User: The target is an anti-anti-sigma factor from an unclassified Streptomyces.

Target sequence: MHVDTSVRGNTASISPHCEIDIHTLPQVEAAFAALPSTVTDVTLDLADAPFMDIAGLHLLVGARRAALARHGTLTVTGLSPQPHRLLLIAHRTFPGTHFGEFLPGDITLTV

Starting minibinder: FFEAVDEVIRRTRREYPPDLIGARAMIRFLENTREVYREERLEVTPNDVRFVRSLSSEGAIEEFRRLAEAQ

Predicted structure:
């Protein structure tokens, strides 16, 4: 499994090409940890990650907190139906985790 | 899918104390899952079923406890 990282100035894109689960999560976490300190704005592109288990939510909790700590942003793109629904339901259930920030502004469940 | 969701809820209520934070959080999550899928008339995919089936382990309780505490 491979996680592609692209850094351009103060922005970075992390693109997993695998499902996000307990087995693959360390590689995604390593990609975040390897980003240069100059990066403030990170995009997690999940277009090639059509499945996410509950461990993937913890990745997002930590990555969002890190982004806030550096006064930057974290954006998620390319949500497939299952990860999209997981984030929506997790936000409804645990609103203090702010998973809604990763959803499209108009929350649309039709993809 | 809904049968799998309901089975996880019933099993969790039977097997864990009602005040265990992780168990309560998982049940609330699954109740919200039923509501969202029915209210929005979502087309269930194989990955939706796969996700629910992954929640049958004791590790899921701990993961939901962590989410409740991260809130």
């Amino acid at each position: 499994m491979h996680v592609d990282t692209s850094v351009r100035g103060n922005t970075a894109s992390i693109s997993p090409h695998c499902e996000i689960d307990i087995h693959t999560l360390p590689q995604v976490e390593a990609a975040f940890a390897a980003l240069p300190s100059t990066v403030t704005d990170v995009t997690l592109d999940l277009a090639d990650a059509p499945f996410m288990d509950i461990a993937g939510l913890h990745l997002l909790v930590g990555a969002r907190r890190a982004a806030l700590a550096r006064h930057g942003t974290l954006t998620v793109t390319g949500l497939s139906p299952q990860p999209h629904r997981l984030l929506l339901i997790a936000h409804r259930t645990f609103p203090g985790t702010h998973f809604g920030e990763f959803l499209p502004g108009d929350i649309t469940l039709t993809v | 899918f809904f049968e799998a969701v309901d089975e996880v809820i019933r099993r969790t209520r039977r097997e864990y104390p009602p005040d265990l934070i992780g168990a309560r959080a998982m049940i609330r999550f699954l109740e919200n899952t039923r509501e969202v899928y029915r209210e929005e008339r979502l087309e269930v995919t194989p990955n939706d079923v796969r996700f629910v089936r992954s929640l049958s382990s004791e590790g899921a309780i701990e993961e939901f406890r962590r989410l409740a505490e991260a809130q």

Expert: Every structure and binding outcome here comes from prediction rather than measurement.

User: The first candidate is Phe29Lys + Tyr37Arg + Ala70Met. Binder Phe29 rests on target Leu86, Ile89, Ala90 and Thr93, Tyr37 on target Arg85 and Ile89, and Ala70's backbone hydrogen-bonds to target Arg65. Does affinity rise?

Expert: No, predicted affinity falls sharply. No reliable pose emerges, so new contacts are unknown. Putting charges against a largely nonpolar patch probably hurts, though no replacement can be singled out.

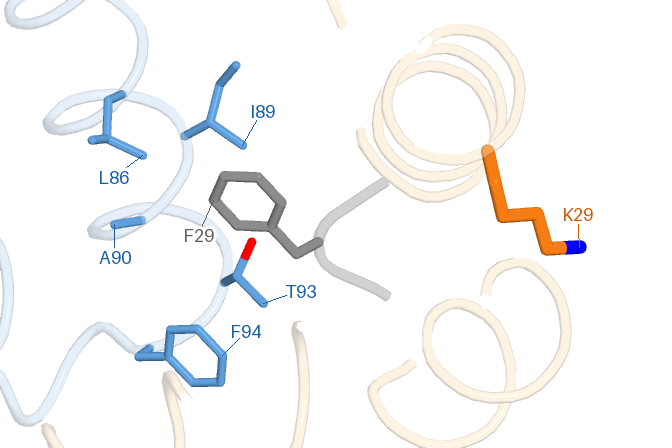
Phe29Lys, overlaid on the earlier pose, near target Leu86, Ile89 and Phe94, with the old side chain gray, the new one orange and target residues blue. In every panel, a dashed line is a polar contact in that particular model; some don't hold up in repeat predictions, and the text doesn't count them.

User: Gln71, at the binder's end, lies against target Phe94 and Gly96. Does Gln71Arg impair binding?

Expert: Yes, predicted binding is impaired. Arginine leaves Phe94 and only grazes target Arg65 and Gly96, while binder Ala70 loses its hydrogen bond. Lost packing and repulsion from Arg65 may both contribute.

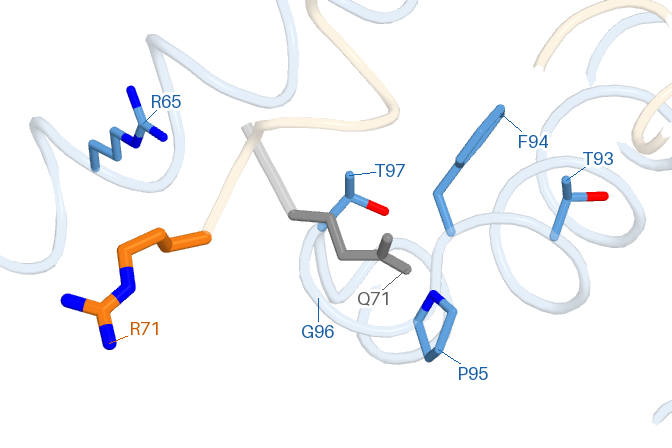
Gln71Arg with target Arg65, Phe94 and Gly96.

User: Binder Asn32 touches target Arg92 and hydrogen-bonds to Thr93. Binder Phe51 meets the target's own Phe51, Asp53, Ile54 and Leu86. Would Asn32Asp + Phe51Leu + Gln71Ser make the binder better?

Expert: Probably not; it looks unchanged. Asp32 preserves asparagine's contacts, Leu51 keeps only Asp53, and Ser71 touches target Phe94 and hydrogen-bonds to Gly96's backbone. A new salt bridge from binder Glu35 to Arg92 may help offset the losses.

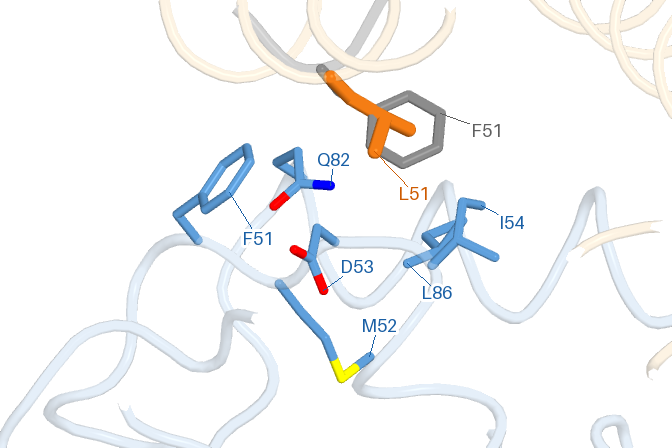
Phe51Leu with target Phe51, Asp53, Ile54 and Leu86.

User: Binder Leu42 contacts target Arg85 and Leu109, and Leu67 nestles among target Ile54, Leu57, His58, Phe94 and Phe99. Would dropping Asn32Ala + Leu42Lys + Leu67Lys from the panel mean missing a better binder?

Expert: No, predicted binding declines steeply. Ala32 loses the Thr93 hydrogen bond, Lys42 leaves Leu109, and Lys67 gives up His58 and Phe99. A charge in that greasy pocket is a likely cost, although the other replacements may add to it.

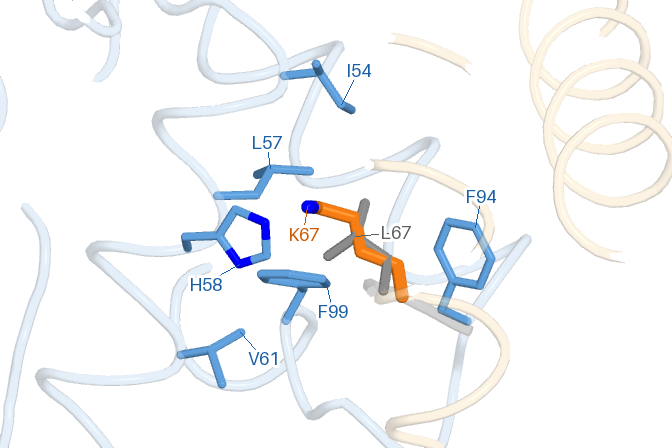
Leu67Lys with target Ile54, Leu57, Phe94 and Phe99.

User: Binder Tyr37 leans on target Arg85 and Ile89. Would the Tyr37Phe variant lose grip?

Expert: No, its modelled grip tightens, and it becomes the incumbent. Phe37 stays on Arg85, and binder Glu35 forms a salt bridge with target Arg92. Shedding a hydroxyl may make the ring easier to bury, but the contacts don't settle the cause.

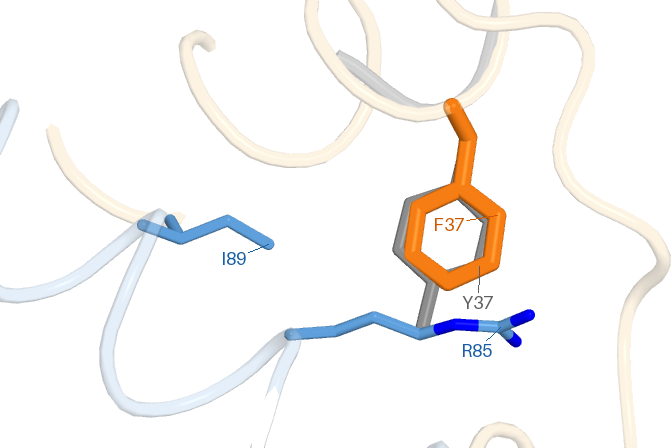
Tyr37Phe with target Arg85 and Ile89.

User: What is the expected outcome of Leu67Phe, in the pocket lined by target Ile54, Leu57, His58, Phe94 and Phe99?

Expert: Probably diminished binding. Phenylalanine touches the same residues, so the contacts alone don't explain it. A larger, flat ring may fit less comfortably than branched leucine.

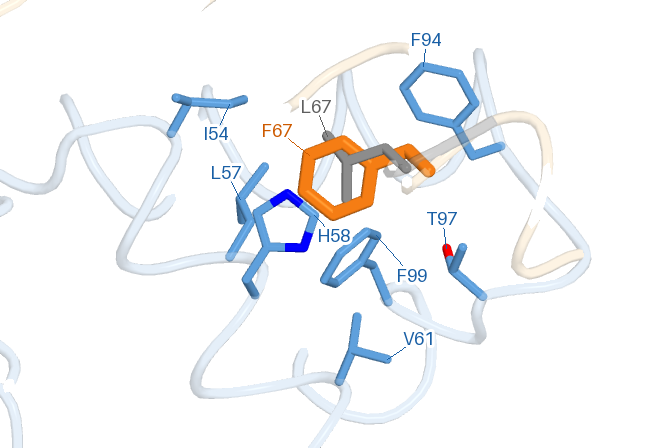
Leu67Phe with target Leu57, His58, Phe94 and Phe99.

User: Binder Glu40 has no lasting contact, Val44 brushes target Arg85, and Glu63 touches target Ile54 and hydrogen-bonds to His58 through backbone and side chain. Is Glu40Arg + Val44Pro + Glu63Gln a gain in affinity?

Expert: Yes, predicted affinity improves, and all three join Phe37 in the incumbent. Arg40 reaches target Leu109, despite the like charge of target Arg92 nearby. Pro44 still brushes Arg85. Gln63 lies against Ile54 and His58, keeping only the backbone bond. Binder Leu42 also gains target Val111. Extra packing may explain the gain, but the credit cannot be divided.

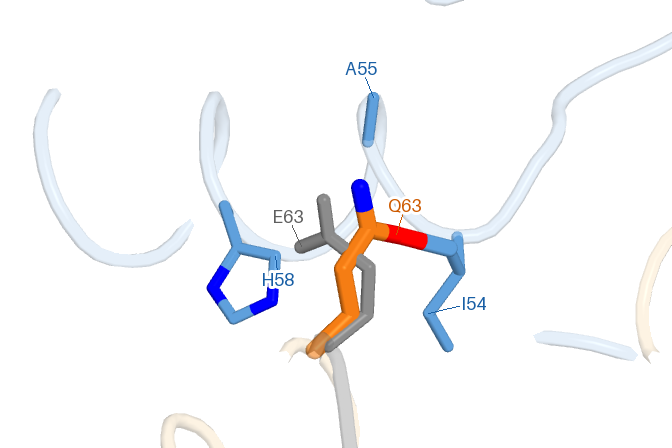
Glu63Gln with target Ile54, Ala55 and His58.

User: Binder Asn32 still touches target Arg92 and hydrogen-bonds to Thr93. Does Asn32Tyr impair binding?

Expert: No, predicted binding stays about level. Tyrosine rests on both residues without the hydrogen bond, suggesting that ring packing can stand in for it.

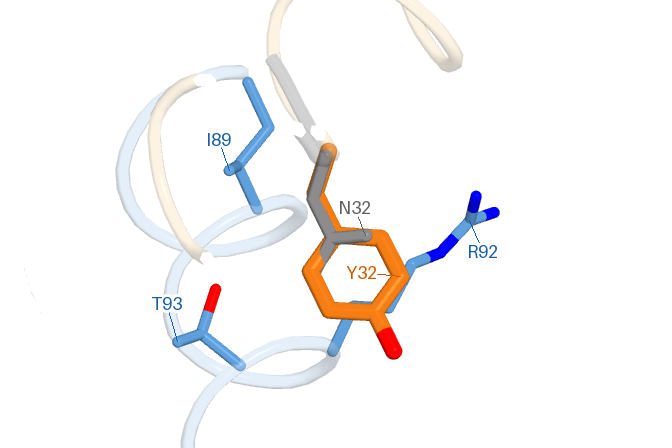
Asn32Tyr with target Ile89, Arg92 and Thr93.

User: Binder Arg28 contacts target Thr93, Val36 meets target Ile89 and Arg92, and Phe64 meets target Ile54 and Phe94. Would Arg28Ala + Val36Ile + Phe64Leu improve the binder?

Expert: Probably not; it looks much the same. Ala28 scarcely reaches Thr93, Ile36 adds target Leu88, and Leu64 keeps both partners. The conservative nonpolar swaps seem to preserve the fit.

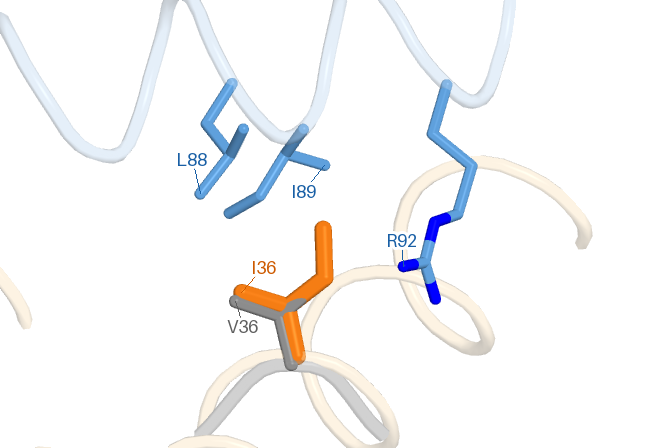
Val36Ile with target Leu88, Ile89 and Arg92.

User: Binder Leu67 occupies the pocket between target Ile54 and Phe94. Would skipping Leu67Arg mean missing a better binder?

Expert: No, predicted binding is far weaker. Arginine retains only target His58 and Phe94, and binder Gln63 and Ala70 lose their backbone hydrogen bonds. A charged group probably cannot settle in this pocket, unseating the surrounding helix.

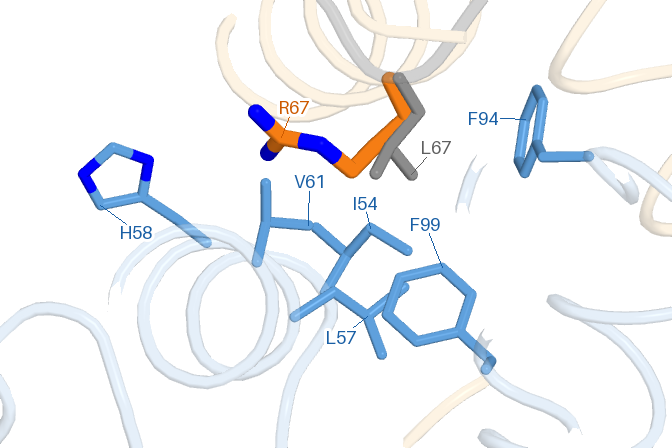
Leu67Arg with target Ile54, His58, Phe94 and Phe99.

User: Take Asn32Asp + Pro44Ala + Leu67Ala, at the positions facing target Thr93, Arg85 and that same pocket, respectively. Would this variant lose grip?

Expert: Yes, its modelled grip loosens greatly. Asp32 and Ala44 keep their predecessors' contacts, whereas Ala67 reaches only target Phe94. An underfilled pocket is the likeliest cause, though this candidate doesn't isolate it.

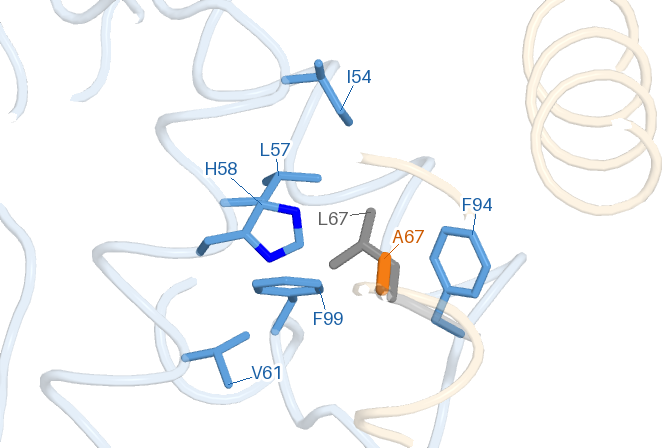
Leu67Ala with target Ile54, Leu57, Phe94 and Phe99.

User: Binder Arg40 lies on target Leu109, Asp48 touches target Gln82 and forms a salt bridge with Arg85, and binder Phe51 covers target Phe51, Asp53, Ile54 and Leu86. What is expected of Arg40Leu + Asp48Trp + Phe51Leu?

Expert: Probably much weaker binding. Leu40 leaves Leu109, Leu51 loses Leu86, and Trp48 trades the salt bridge for packing on target Gln82, Arg85, Leu86 and Ile89. Binder Phe29 and Phe37 also lose contacts. Since Phe51Leu was tolerated in another combination, I suspect tryptophan crowds its neighbours.

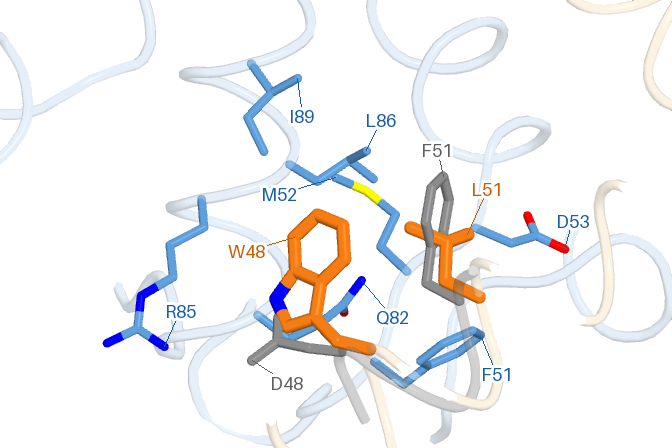
Phe51Leu and Asp48Trp with target Phe51, Gln82, Arg85 and Leu86.

User: Binder Glu43 hydrogen-bonds to target Arg85 through its backbone. Is Glu43Asp a gain-of-affinity replacement?

Expert: No, predicted affinity is essentially unchanged. Aspartate keeps the bond and the charge, so side-chain length seems unimportant here.

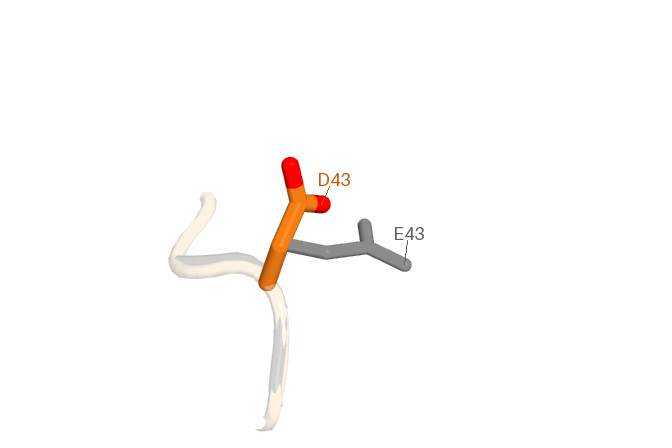
Glu43Asp, with no target residue near enough to draw.

User: Binder Ala70 has its backbone bond to target Arg65. Does Ala70Ser impair binding?

Expert: No, predicted binding is left intact. Serine loses the bond and lightly touches target Val61, Arg65, Gly96 and Thr97. Apparently the bond is dispensable when the side chain stays small.

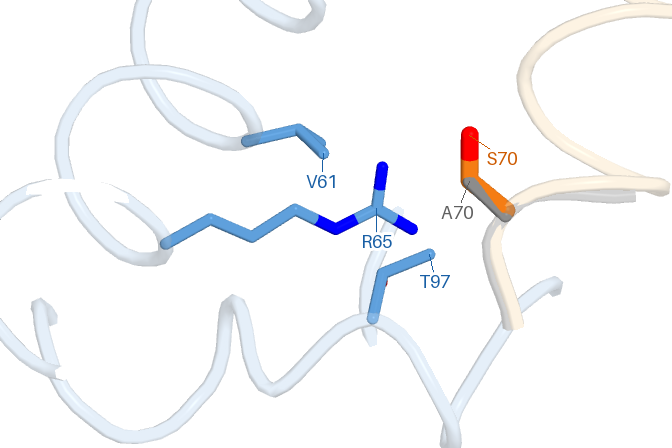
Ala70Ser with target Val61, Arg65 and Thr97.

User: Would Ala70Trp, replacing the same alanine beside target Arg65, make the binder better?

Expert: Probably not; it looks far worse. Tryptophan presses on target Val61 and Arg65 without the backbone bond, and binder Leu42 loses target Val111. Serine also lacks that bond, so bulk is the likelier problem.

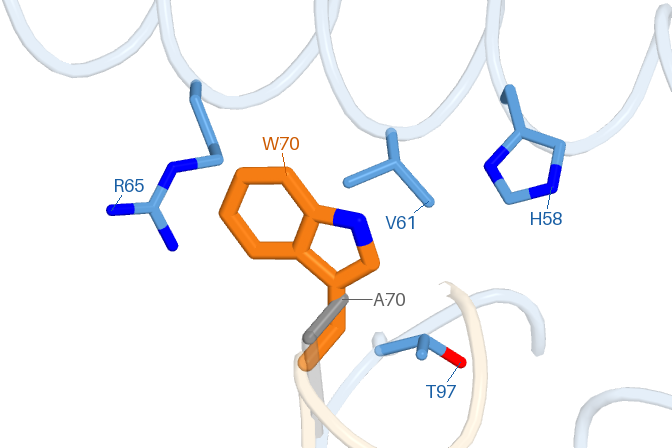
Ala70Trp with target His58, Val61 and Arg65.

User: Binder Ala25 sits against target Phe94. If I leave out Ala25Met, do I miss a better binder?

Expert: No, it is predicted to bind about the same. Methionine touches Phe94 and finds no new partner, so there seems to be room but little to gain.

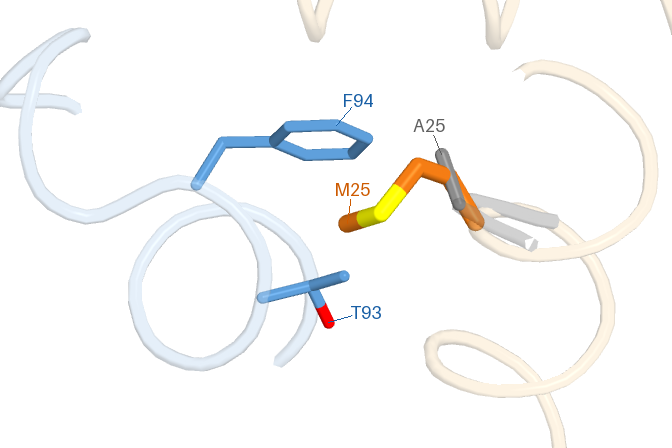
Ala25Met with target Thr93 and Phe94.

User: Binder Gln71 still contacts target Phe94 and Gly96. Would Gln71Tyr loosen the grip?

Expert: Yes, the predicted loss is large. Tyrosine keeps only Gly96, while binder Ala70 and Leu42 lose target Arg65 and Val111, respectively. Like arginine, it may be too big to tuck against Phe94, which glutamine and serine both manage.

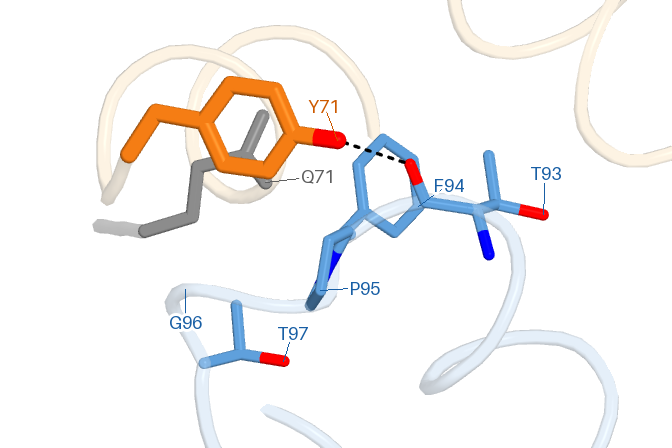
Gln71Tyr with target Phe94, Pro95 and Gly96.

User: Pro44, in a binder loop, only skims target Arg85. What is the expected outcome of Pro44Ser?

Expert: Probably unchanged binding. Serine skims Arg85 too, and binder Val36 picks up target Leu88. Proline's rigidity therefore seems unnecessary, hinting that the earlier gain owes more to Arg40 or Gln63.

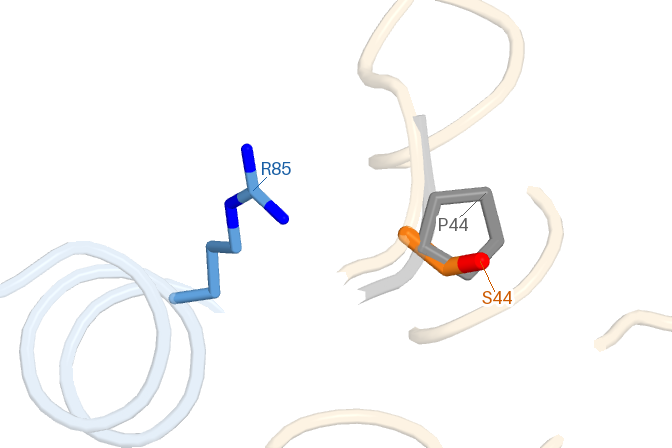
Pro44Ser with target Arg85.

User: Binder Arg40 touches target Leu109, and Thr45 grazes target Arg85. Binder Asn47 hydrogen-bonds to the backbone of target Pro50 and contacts target Phe51 and Gln82. Does Arg40Tyr + Thr45Tyr + Asn47Val raise affinity?

Expert: No, predicted affinity holds about steady. Tyr40 moves to target Leu88 and hydrogen-bonds to Arg92, Tyr45 rests on target Pro81 and Arg85, and Val47 keeps the packing without the hydrogen bond. Gains and losses may cancel.

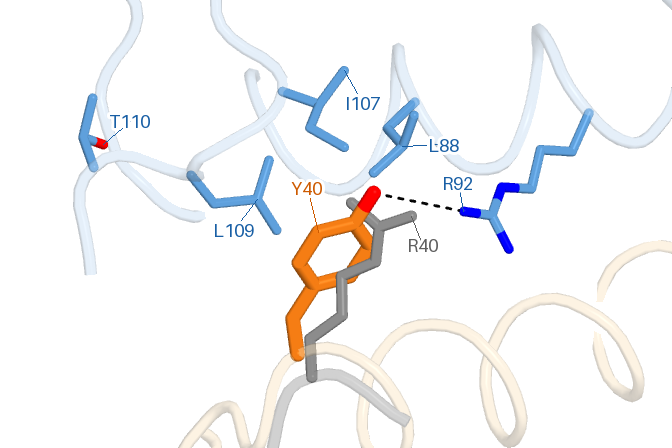
Arg40Tyr with target Leu88, Arg92 and Leu109.

User: Which design comes out best, and what does this target want from a binder?

Expert: The best carries Tyr37Phe + Glu40Arg + Val44Pro + Glu63Gln. It is predicted to bind far better than the starting design, with a confidently modelled interface.

Final sequence: FFEAVDEVIRRTRREYPPDLIGARAMIRFLENTREVFRERRLEPTPNDVRFVRSLSSEGAIEQFRRLAEAQ

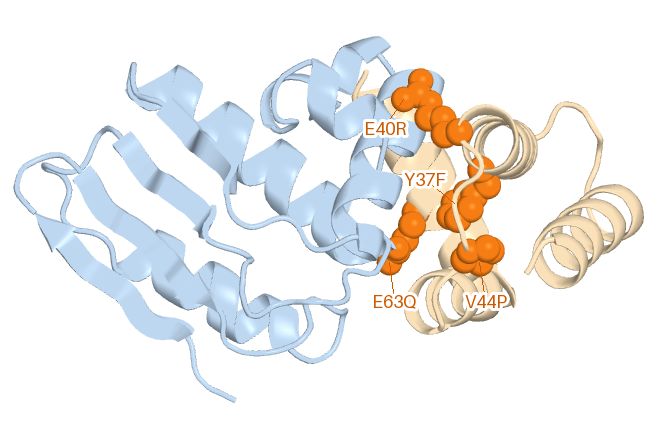
The final complex, with the target pale blue, the binder pale orange and side chains that differ from the start as orange spheres.

The predictions favor well-fitted nonpolar side chains at the centre. Binder Leu67 fills the pocket of target Ile54, Leu57, His58, Phe94 and Phe99, and every candidate replacing it fares worse. Binder Phe29 covers target Leu86, Ile89 and Ala90, though it is never tested alone. At binder position 37, against target Arg85 and Ile89, phenylalanine is preferred to tyrosine. Binder positions 36, 51 and 64 accept similar nonpolar residues, at least in combinations.

Around that centre, the favored design pairs binder Asp48, Glu39 and Arg50 with target Arg85, Arg92 and Glu19, respectively, although these salt bridges are not tested individually. It also keeps Arg40 against target Leu109 and Gln63 against target His58. Binder positions 25, 32, 43 and 44 tolerate change with little to gain.

The predictions argue against charge, a large ring or a tiny side chain at binder position 67, against bulk at 70 and 71 and, less certainly, against charge at 29 or 37 and tryptophan at 48.